The target is ribosomal protein L30e, a component of the large (50S) ribosomal subunit of a Thermoplasmata archaeon.

Target sequence: MNAVDIIRNLSRQGKVLYGADQARKSLERGIEVKLIIMAKNCPKDKREKIEKLAVERKVPIYYYDDTAENLGILCGKPFVVTTLTVLDNGSVDISPLLSGVSNYE

The starting binder is a nanobody, numbered sequentially along its chain: EVQLVESGGGLVQTGGSLRLSCTASGSISSFYVIGWYRQVPGTQYELVAGITSTGYIVYEDSVKGRFTISRDNAKNTLYLQMNSLKPEDTGMYYCAGQLKRTNRVSWGQGTQVTVSS

Predicted structure:
């Protein structure tokens, strides 16, 4: 299953939050986060803040190789999504997204 | 603020076709993303088809090969050509998208599509 299909399934079957503010708040508050998915064009200031928090919380980041516009519509949303916060993957196997990630360091 | 108005809904038999139009009161290039959403009462909206400003298109799996999204920037209109319609396609169809200038999402009032067997 490729990354696009996994992300689509997460948006439908998982428990996810949309937006950089939700990602930042979740990480700051110590909520258990399974994975952060970040669009290619996430603004630098938001990207860097989330990256720092994710390192501190040992939360992996998957870098989606396309724009926030494409990520939003892929998730079926009428708005852009720069950052997707996965709280619970449900029955969706996210291991393919984790194999391309080195955030634990 | 850019308003969206849908038209083209109606009653059609299984296997029939409809073409929905969504006319913007301003430029449809004013949107980061714009698309068609449908809802059966009491359920969440689901994306039927969407298009980004760069032309990236997504279809819901059950409509792939039957529906075609397109836009005409000169007419400020988004289209959904719906072929081989099934009773499962019945619902209220909305045009919606996020405006670049305000970051707000604009929704139309919807157009009803009813597919009879």
């Amino acid at each position: 299953m490729n990354a696009v299909d996994i992300i689509r399934n997460l948006s439908r079957q998982g428990k996810v939050l949309y937006g950089a503010d939700q990602a930042r708040k979740s990480l700051e508050r110590g909520i258990e986060v399974k994975l952060i998915i970040m669009a290619k064009n996430c603004p630098k200031d938001k990207r860097e803040k989330i990256e720092k928090l994710a390192v501190e919380r040992k939360v992996p980041i998957y870098y989606y190789d396309d724009t926030a516009e494409n990520l939003g519509i892929l998730c079926g949303k009428p708005f852009v999504v720069t950052t997707l916060t996965v709280l619970d993957n449900g029955s969706v196997d996210i291991s393919p997204l984790l194999s391309g990630v080195s955030n634990y360091e | 603020e850019v308003q969206l108005v849908e038209s083209g809904g109606g009653l059609v038999q299984t296997g029939g076709s409809l073409r929905l139009s969504c006319t913007a009161s301003g430029s449809i290039s004013s949107f980061y993303v714009i698309g068609w959403y449908r809802q059966v009462p009491g359920t969440q909206y689901e994306l039927v088809a969407g298009i980004t400003s760069t032309g990236y298109i997504v279809y819901e799996d059950s409509v792939k090969g039957r529906f075609t999204i397109s836009r005409d920037n000169a007419k400020n209109t988004l289209y959904l050509q719906m072929n081989s319609l099934k009773p499962e396609d019945t619902g209220m169809y909305y045009c919606a998208g996020q405006l670049k200038r305000t970051n707000r999402v604009s929704w139309g009032q919807g157009t009803q599509v009813t597919v009879s067997s």

The target's site combines helical residues, including R8, R12, E69, N70, I73 and L74, with a loop running from G76 to V80. All structures and changes in binding described here come from a computer's assessment of predicted interfaces, not from measurement. Each variant mutates the reference, the best binder so far, and is compared with it.

## Variant 1

What follows from V33A in CDR1 together with G50K in CDR2?

Prediction: The variant ranks far lower, with no reliable binding pose. In the reference, V33 packs against target E69, P78 and F79, while G50 grazes target I73. Alanine may leave a gap, and lysine may not fit where glycine does.

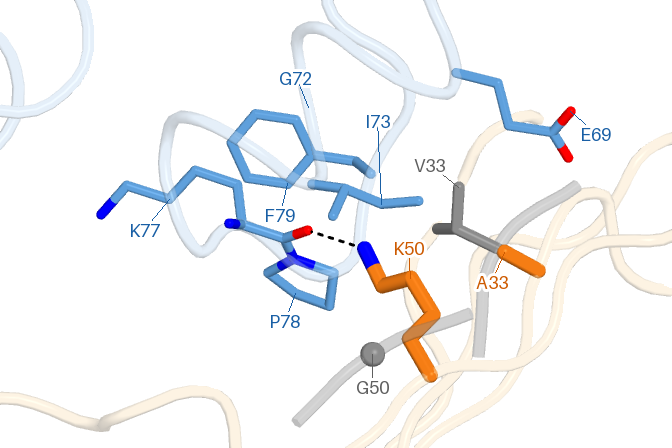
V33A and G50K near target E69, I73, P78 and F79, with old side chains gray, new ones orange and target residues blue. These views use one predicted model apiece and draw its polar contacts as dashes; the text goes by what most predictions agree on, which may be fewer bonds.

## Variant 2

How does CDR2 respond to Y56T and V58D?

Prediction: The ranking is about unchanged, so the reference stays. T56 keeps tyrosine's contact with target N70 but loses target I73. D58 packs on I73 as valine did and adds a salt bridge to target R8, while binder D61 loses its own bridge to R8. Gains and losses may cancel.

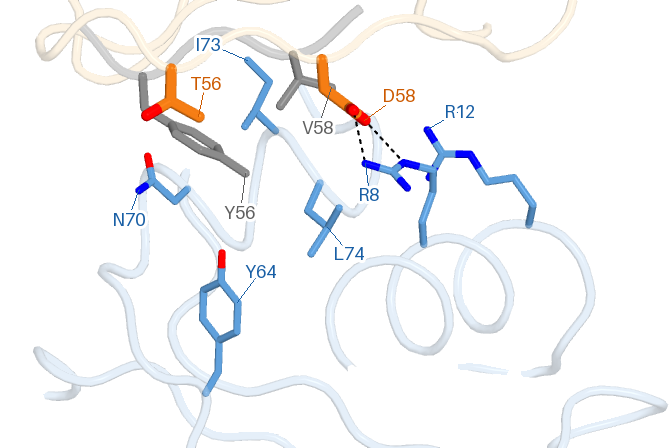
Y56T and V58D beside target R8, N70 and I73.

## Variant 3

What do T52R in CDR2 and V105M in CDR3 do?

Prediction: The modelled interface deteriorates sharply, and the binder cannot be placed with confidence. T52 normally rests on target E69 and I73, and V105 on target P78 and F79. Arginine could in principle pair with E69, but both longer side chains may crowd their sites.

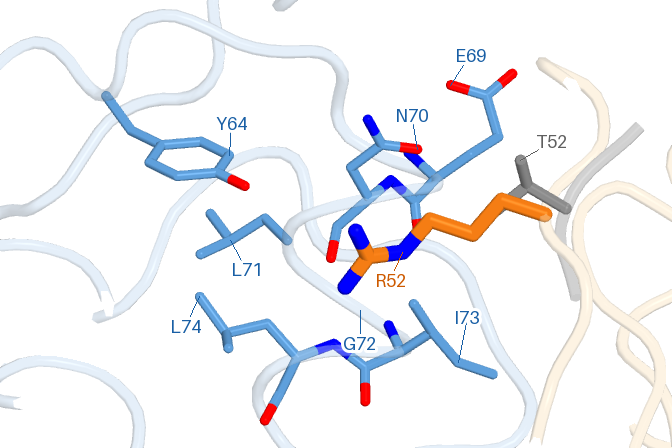
T52R, overlaid on the reference pose, near target E69, N70 and I73.

## Variant 4

Do S29L in CDR1 and R104E in CDR3 matter?

Prediction: The variant ranks about level and is not adopted. Neither position touches the target consistently, before or after, which probably explains why added hydrophobicity and a reversed charge make so little difference.

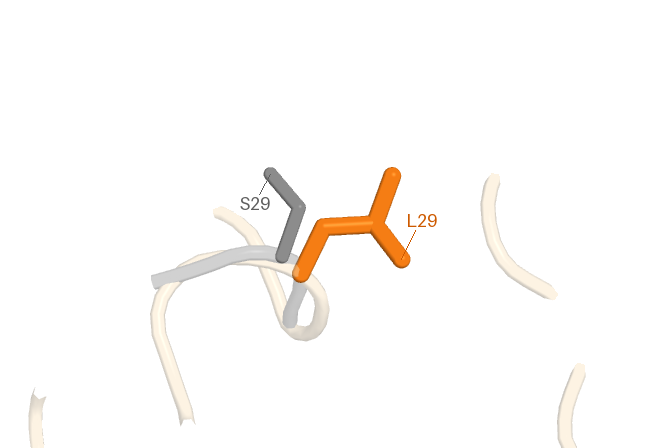
S29L, with no target residue close enough to draw.

## Variant 5

What happens when CDR2 takes G50R and Y56G?

Prediction: This pair ranks much lower and yields no dependable pose. Glycine removes the ring with which Y56 covers target N70 and I73, while arginine adds bulk and charge where G50 only brushes I73. Either could be responsible.

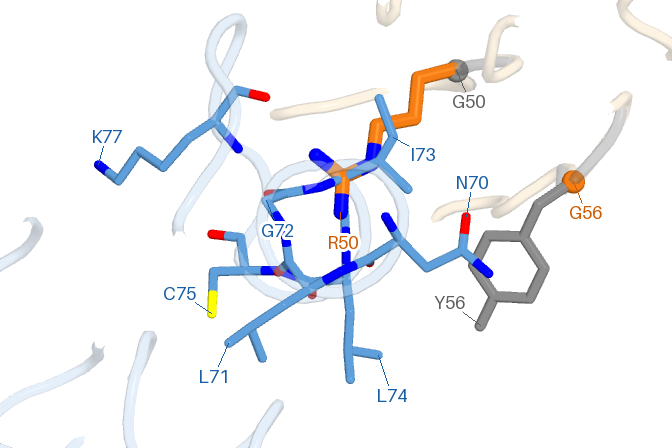
G50R and Y56G, overlaid on the reference pose, near target N70, I73 and K77.

## Variant 6

How does V58M in CDR2 fare alongside G97Y in CDR3?

Prediction: The modelled interface deteriorates greatly, leaving the pose uncertain. In the reference, V58 packs against target I73 and G97 lies just within reach of target P78. A tyrosine there might obstruct the target loop, though methionine's share is unknown.

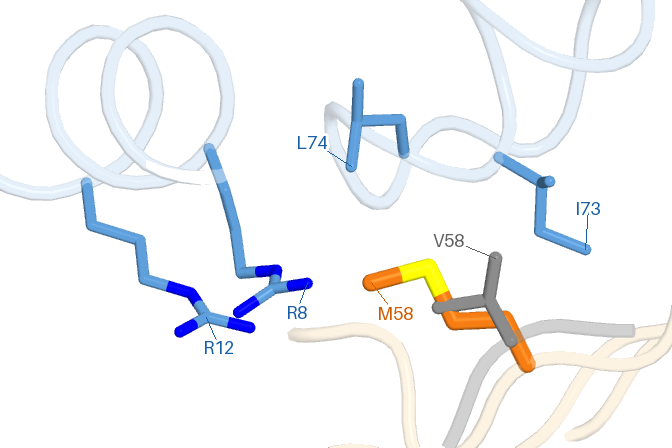
V58M near target R8, R12, I73 and L74.

## Variant 7

What is the effect of Y32V in CDR1 with A96P in CDR3?

Prediction: The variant ranks lower, without a trustworthy pose. Y32 spans target E69 and V80, a reach valine probably lacks. A96 scarcely meets target P78, but proline could distort the backbone at the base of CDR3.

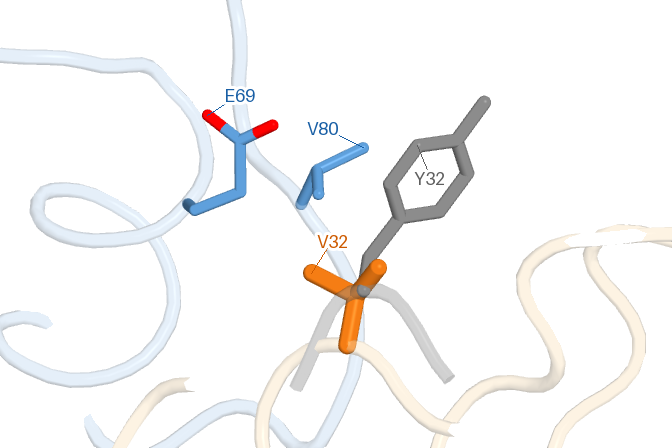
Y32V beside target E69 and V80.

## Variant 8

Where do the CDR2 mutations I51L and Y56E leave the design?

Prediction: It ranks lower. Position 51 only grazes target I73 with either side chain. E56 still packs on target N70 and gains a hydrogen bond to it, but loses tyrosine's contact with I73 and sits close to target D66. Repulsion between the two acids may outweigh the new bond.

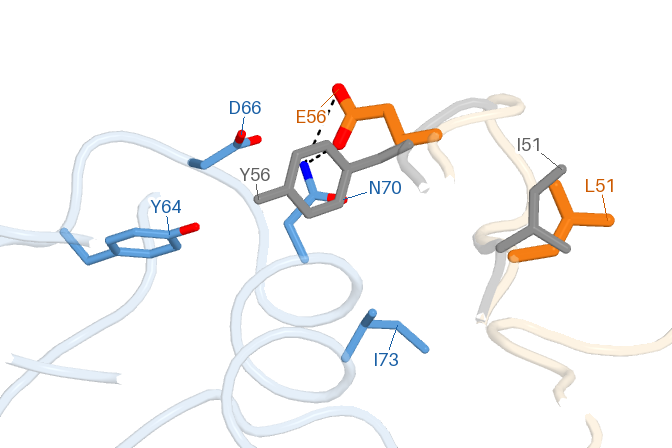
Y56E and I51L near target D66, N70 and I73.

## Variant 9

What comes of the aromatic mutations T54Y in CDR2 and Q98F in CDR3?

Prediction: The ranking falls steeply, and no convincing pose emerges. T54 has only marginal contact with target N70. Q98, however, packs on target F79, pairs backbone to backbone with target P78, and hydrogen-bonds to the backbone of target V80. Phenylalanine offers no polar side-chain group and may upset this arrangement.

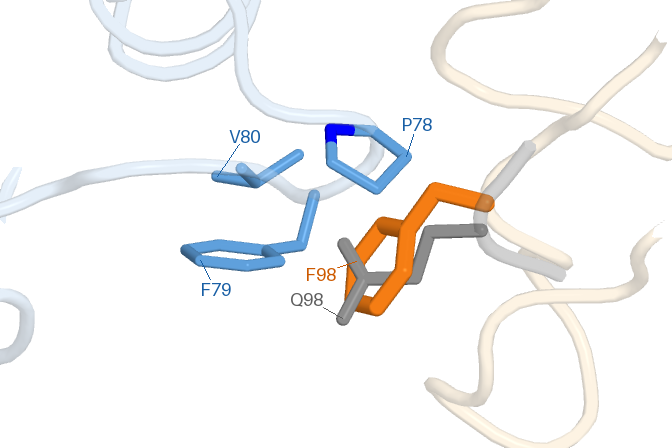
Q98F beside target P78, F79 and V80.

## Variant 10

How does the binder take V33Y in CDR1 and Q98L in CDR3?

Prediction: The modelled interface deteriorates severely, and its geometry is unresolved. Tyrosine may be too large for the space V33 fills between target E69, P78 and F79. Leucine approaches glutamine in size, but its side chain cannot hydrogen-bond to the backbone at target V80.

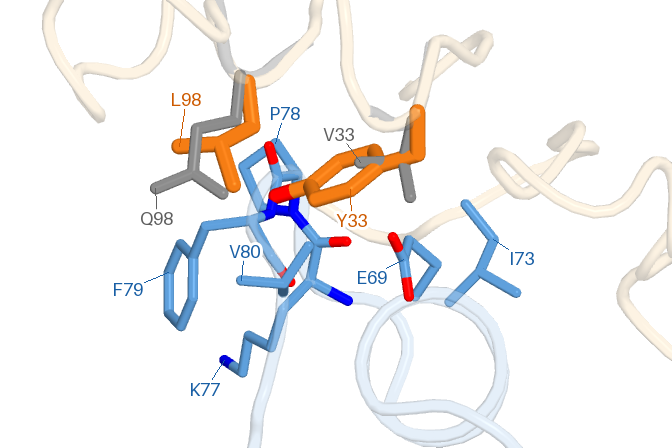
V33Y and Q98L, overlaid on the reference pose, near target E69, P78, F79 and V80.

## Variant 11

What if CDR3 carries both Q98V and V105F?

Prediction: The variant ranks far lower, with no credible placement. Both original residues meet target P78 and F79. Although that surface is hydrophobic, shortening one side chain and enlarging the other may spoil the fit, and valine lacks glutamine's polar tip.

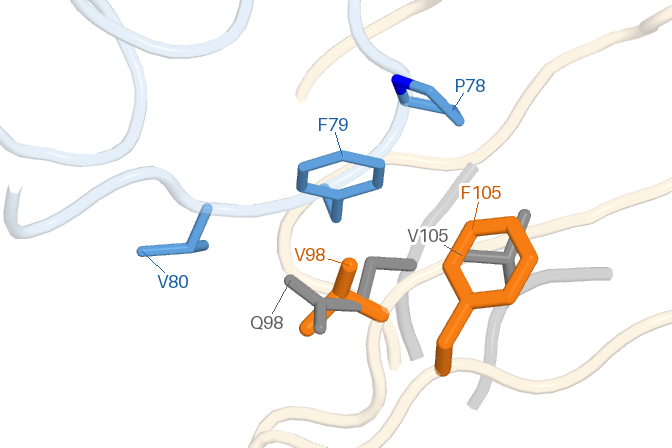
Q98V and V105F near target P78, F79 and V80.

## Variant 12

What results from Y56F in CDR2 combined with Q98T in CDR3?

Prediction: The modelled interface deteriorates markedly, and the pose is unreliable. Phenylalanine retains the ring that lies on target N70 and I73. Threonine is polar but may be too short to match Q98's bonding at target V80. That makes Q98T the likelier cause, though it is not tested alone.

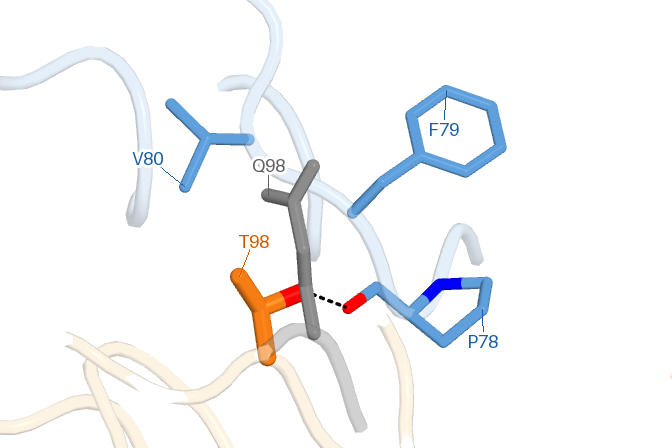
Q98T beside target P78, F79 and V80.

## Variant 13

What do the smaller side chains of Y32N in CDR1 and T52G in CDR2 bring?

Prediction: The design ranks lower. N32 keeps tyrosine's contact with target V80 but loses target E69. G52 gives up threonine's packing on E69 and target I73, merely skimming I73 and target N70. Binder Y56 also loses I73, so thinner coverage of this helix plausibly explains the drop.

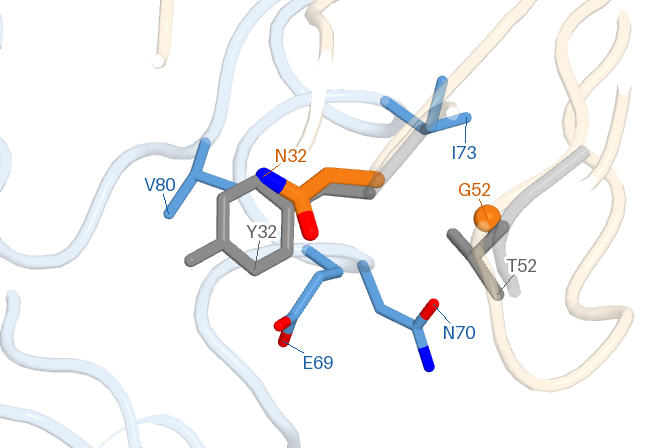
Y32N and T52G near target E69, N70, I73 and V80.

## Variant 14

How do T52S and V58N affect CDR2?

Prediction: The modelled interface improves, and this variant becomes the reference. S52 keeps threonine's packing on target E69, loses target I73 and gains a hydrogen bond to target N70. N58 preserves valine's contact with I73 while adding hydrogen bonds to target R8 and the backbone of target I73 and L74. These bonds seem to outweigh the loss of binder L47's packing on I73 and binder D61's salt bridge to R8, but neither mutation can take sole credit.

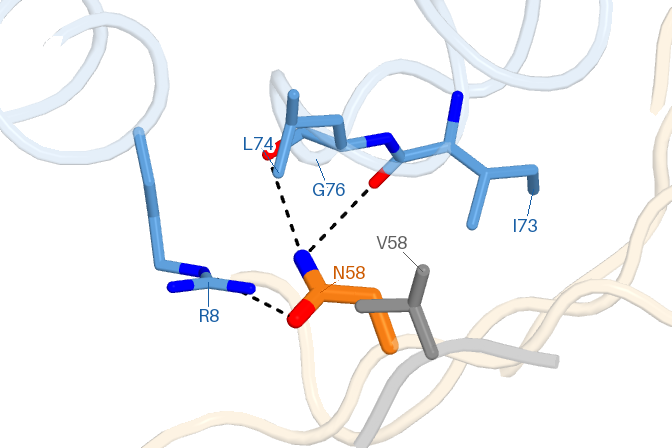
V58N near target R8, I73, L74 and G76.

## Variant 15

What do Y56N in CDR2 and Q98A in CDR3 do to this reference?

Prediction: The variant ranks much lower, with no well-defined pose. Y56 now lies across target N70, I73 and L74, which asparagine would probably cover less fully. Alanine removes most of the Q98 side chain that meets target F79 and V80.

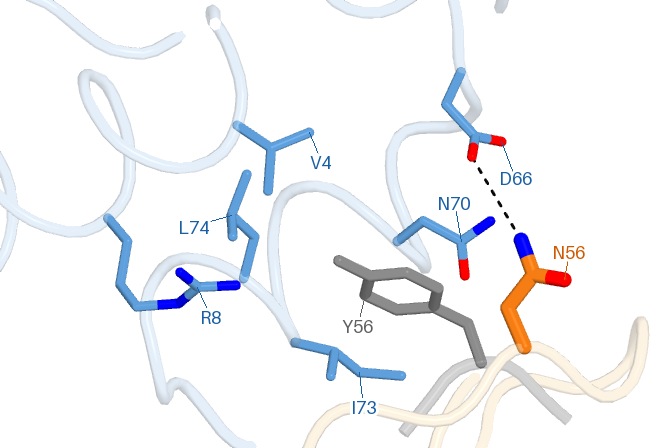
Y56N near target N70, I73 and L74.

## Variant 16

What is the outcome of V33E in CDR1 with S52A in CDR2?

Prediction: The modelled interface deteriorates heavily, and the binder's position is in doubt. V33 sits among target E69, I73, P78 and F79, so glutamate would bring charge into a largely hydrophobic patch beside another acid. Alanine also lacks the hydroxyl that lets S52 bond to target N70.

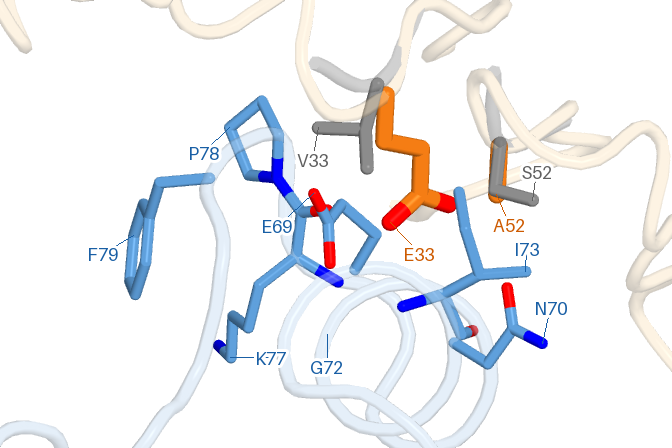
V33E and S52A, overlaid on the reference pose, near target E69, N70, I73 and F79.

## Variant 17

How does I51V in CDR2 perform with Q98E in CDR3?

Prediction: The variant ranks higher and becomes the reference, retaining S52 and N58. V51, like isoleucine, hardly meets target I73. E98 preserves glutamine's backbone pairing with target P78, packing on target F79 and hydrogen bond to the backbone of target V80, and adds packing on V80. Binder T54 gains a hydrogen bond to target N70. Glutamate's similar length and polar tip probably suit this site, although I51V may contribute.

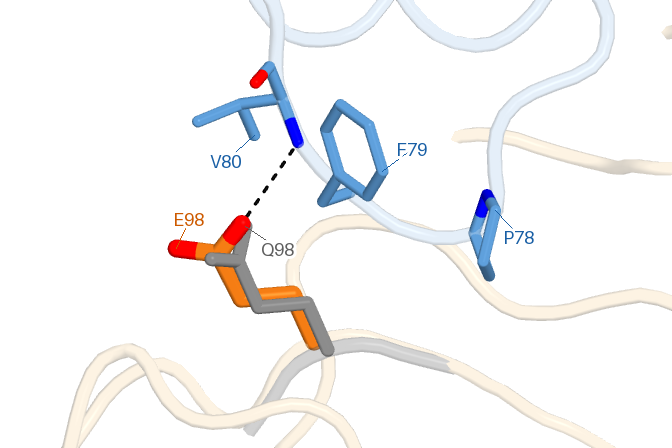
Q98E beside target P78, F79 and V80.

## Variant 18

What follows from G50D in CDR2 and V105I in CDR3?

Prediction: The design ranks far lower and adopts a different pose. Where G50 grazed target I73, D50 forms a salt bridge with target K77. I105 packs on target G76 instead of valine's partners, target P78 and F79. The new bridge apparently cannot make up for the displaced interface.

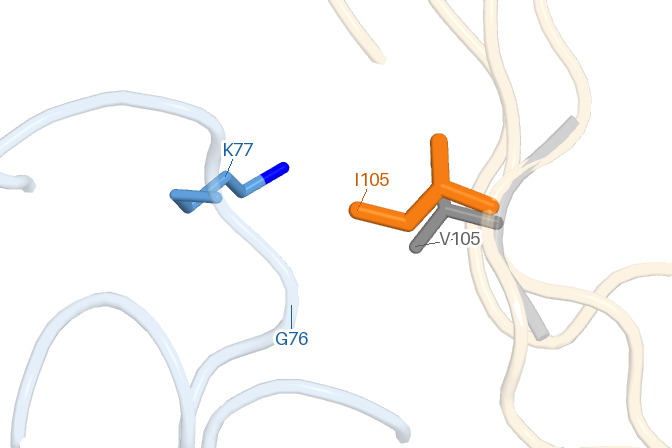
V105I near target G76 and K77, with the reference binder superposed on the variant.

## Variant 19

What about Y32R in CDR1 together with S52Q in CDR2?

Prediction: The modelled interface deteriorates substantially, and no secure pose is found. Arginine might attract target E69, but it replaces a ring packed against E69 and target V80. Glutamine may be too long for the spot where S52 rests on E69 and bonds to target N70.

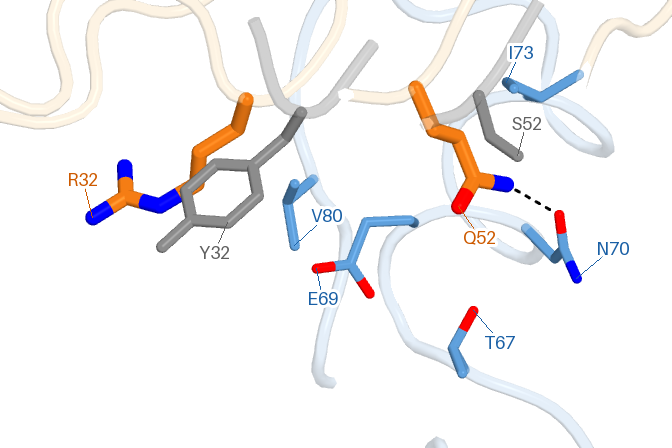
S52Q and Y32R near target E69, N70, I73 and V80.

## What the target wants

The best design is variant 17, carrying I51V, T52S, V58N and Q98E. It ranks far higher than the start, and its interface is predicted with moderate confidence.

Final sequence: EVQLVESGGGLVQTGGSLRLSCTASGSISSFYVIGWYRQVPGTQYELVAGVSSTGYINYEDSVKGRFTISRDNAKNTLYLQMNSLKPEDTGMYYCAGELKRTNRVSWGQGTQVTVSS

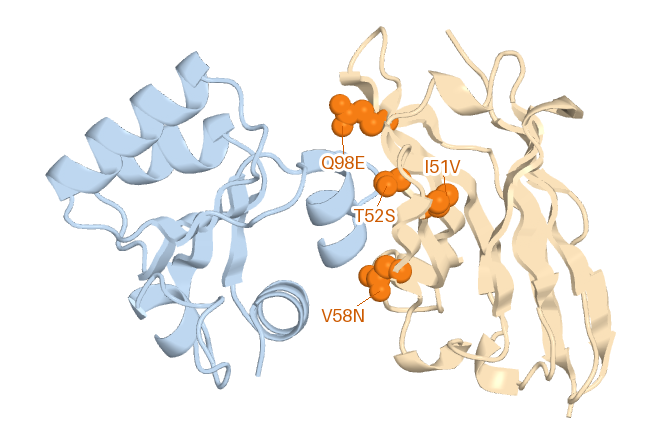
The final complex, with the target pale blue, the binder pale orange and side chains that differ from the start as orange spheres.

Because every variant pairs mutations, preferences at single positions remain inferences. Along the target's P78–V80 loop, the predictions favor glutamate or glutamine at binder position 98, long and polar enough to reach the backbone. Compact valines at binder positions 33 and 105 pack on target P78 and F79, binder Y32 spans target E69 and V80, and framework Y37 bonds to the backbone of target K77.

On the helical side, the predictions favor small hydroxyl-bearing residues at binder positions 52 and 54 for target N70, and asparagine at 58 for the backbone of target I73 and L74. Binder Y56 covers this surface, although threonine is tolerated alongside D58. Framework D61 ends up paired with target R12.

The predictions argue against hydrophobic or short residues at binder position 98, long ones at 52, an acid at 56 near target D66, and replacing Y32 or the valines at 33 and 105. They also favor keeping glycine at binder positions 50 and 97, where there seems little room for bulk or charge.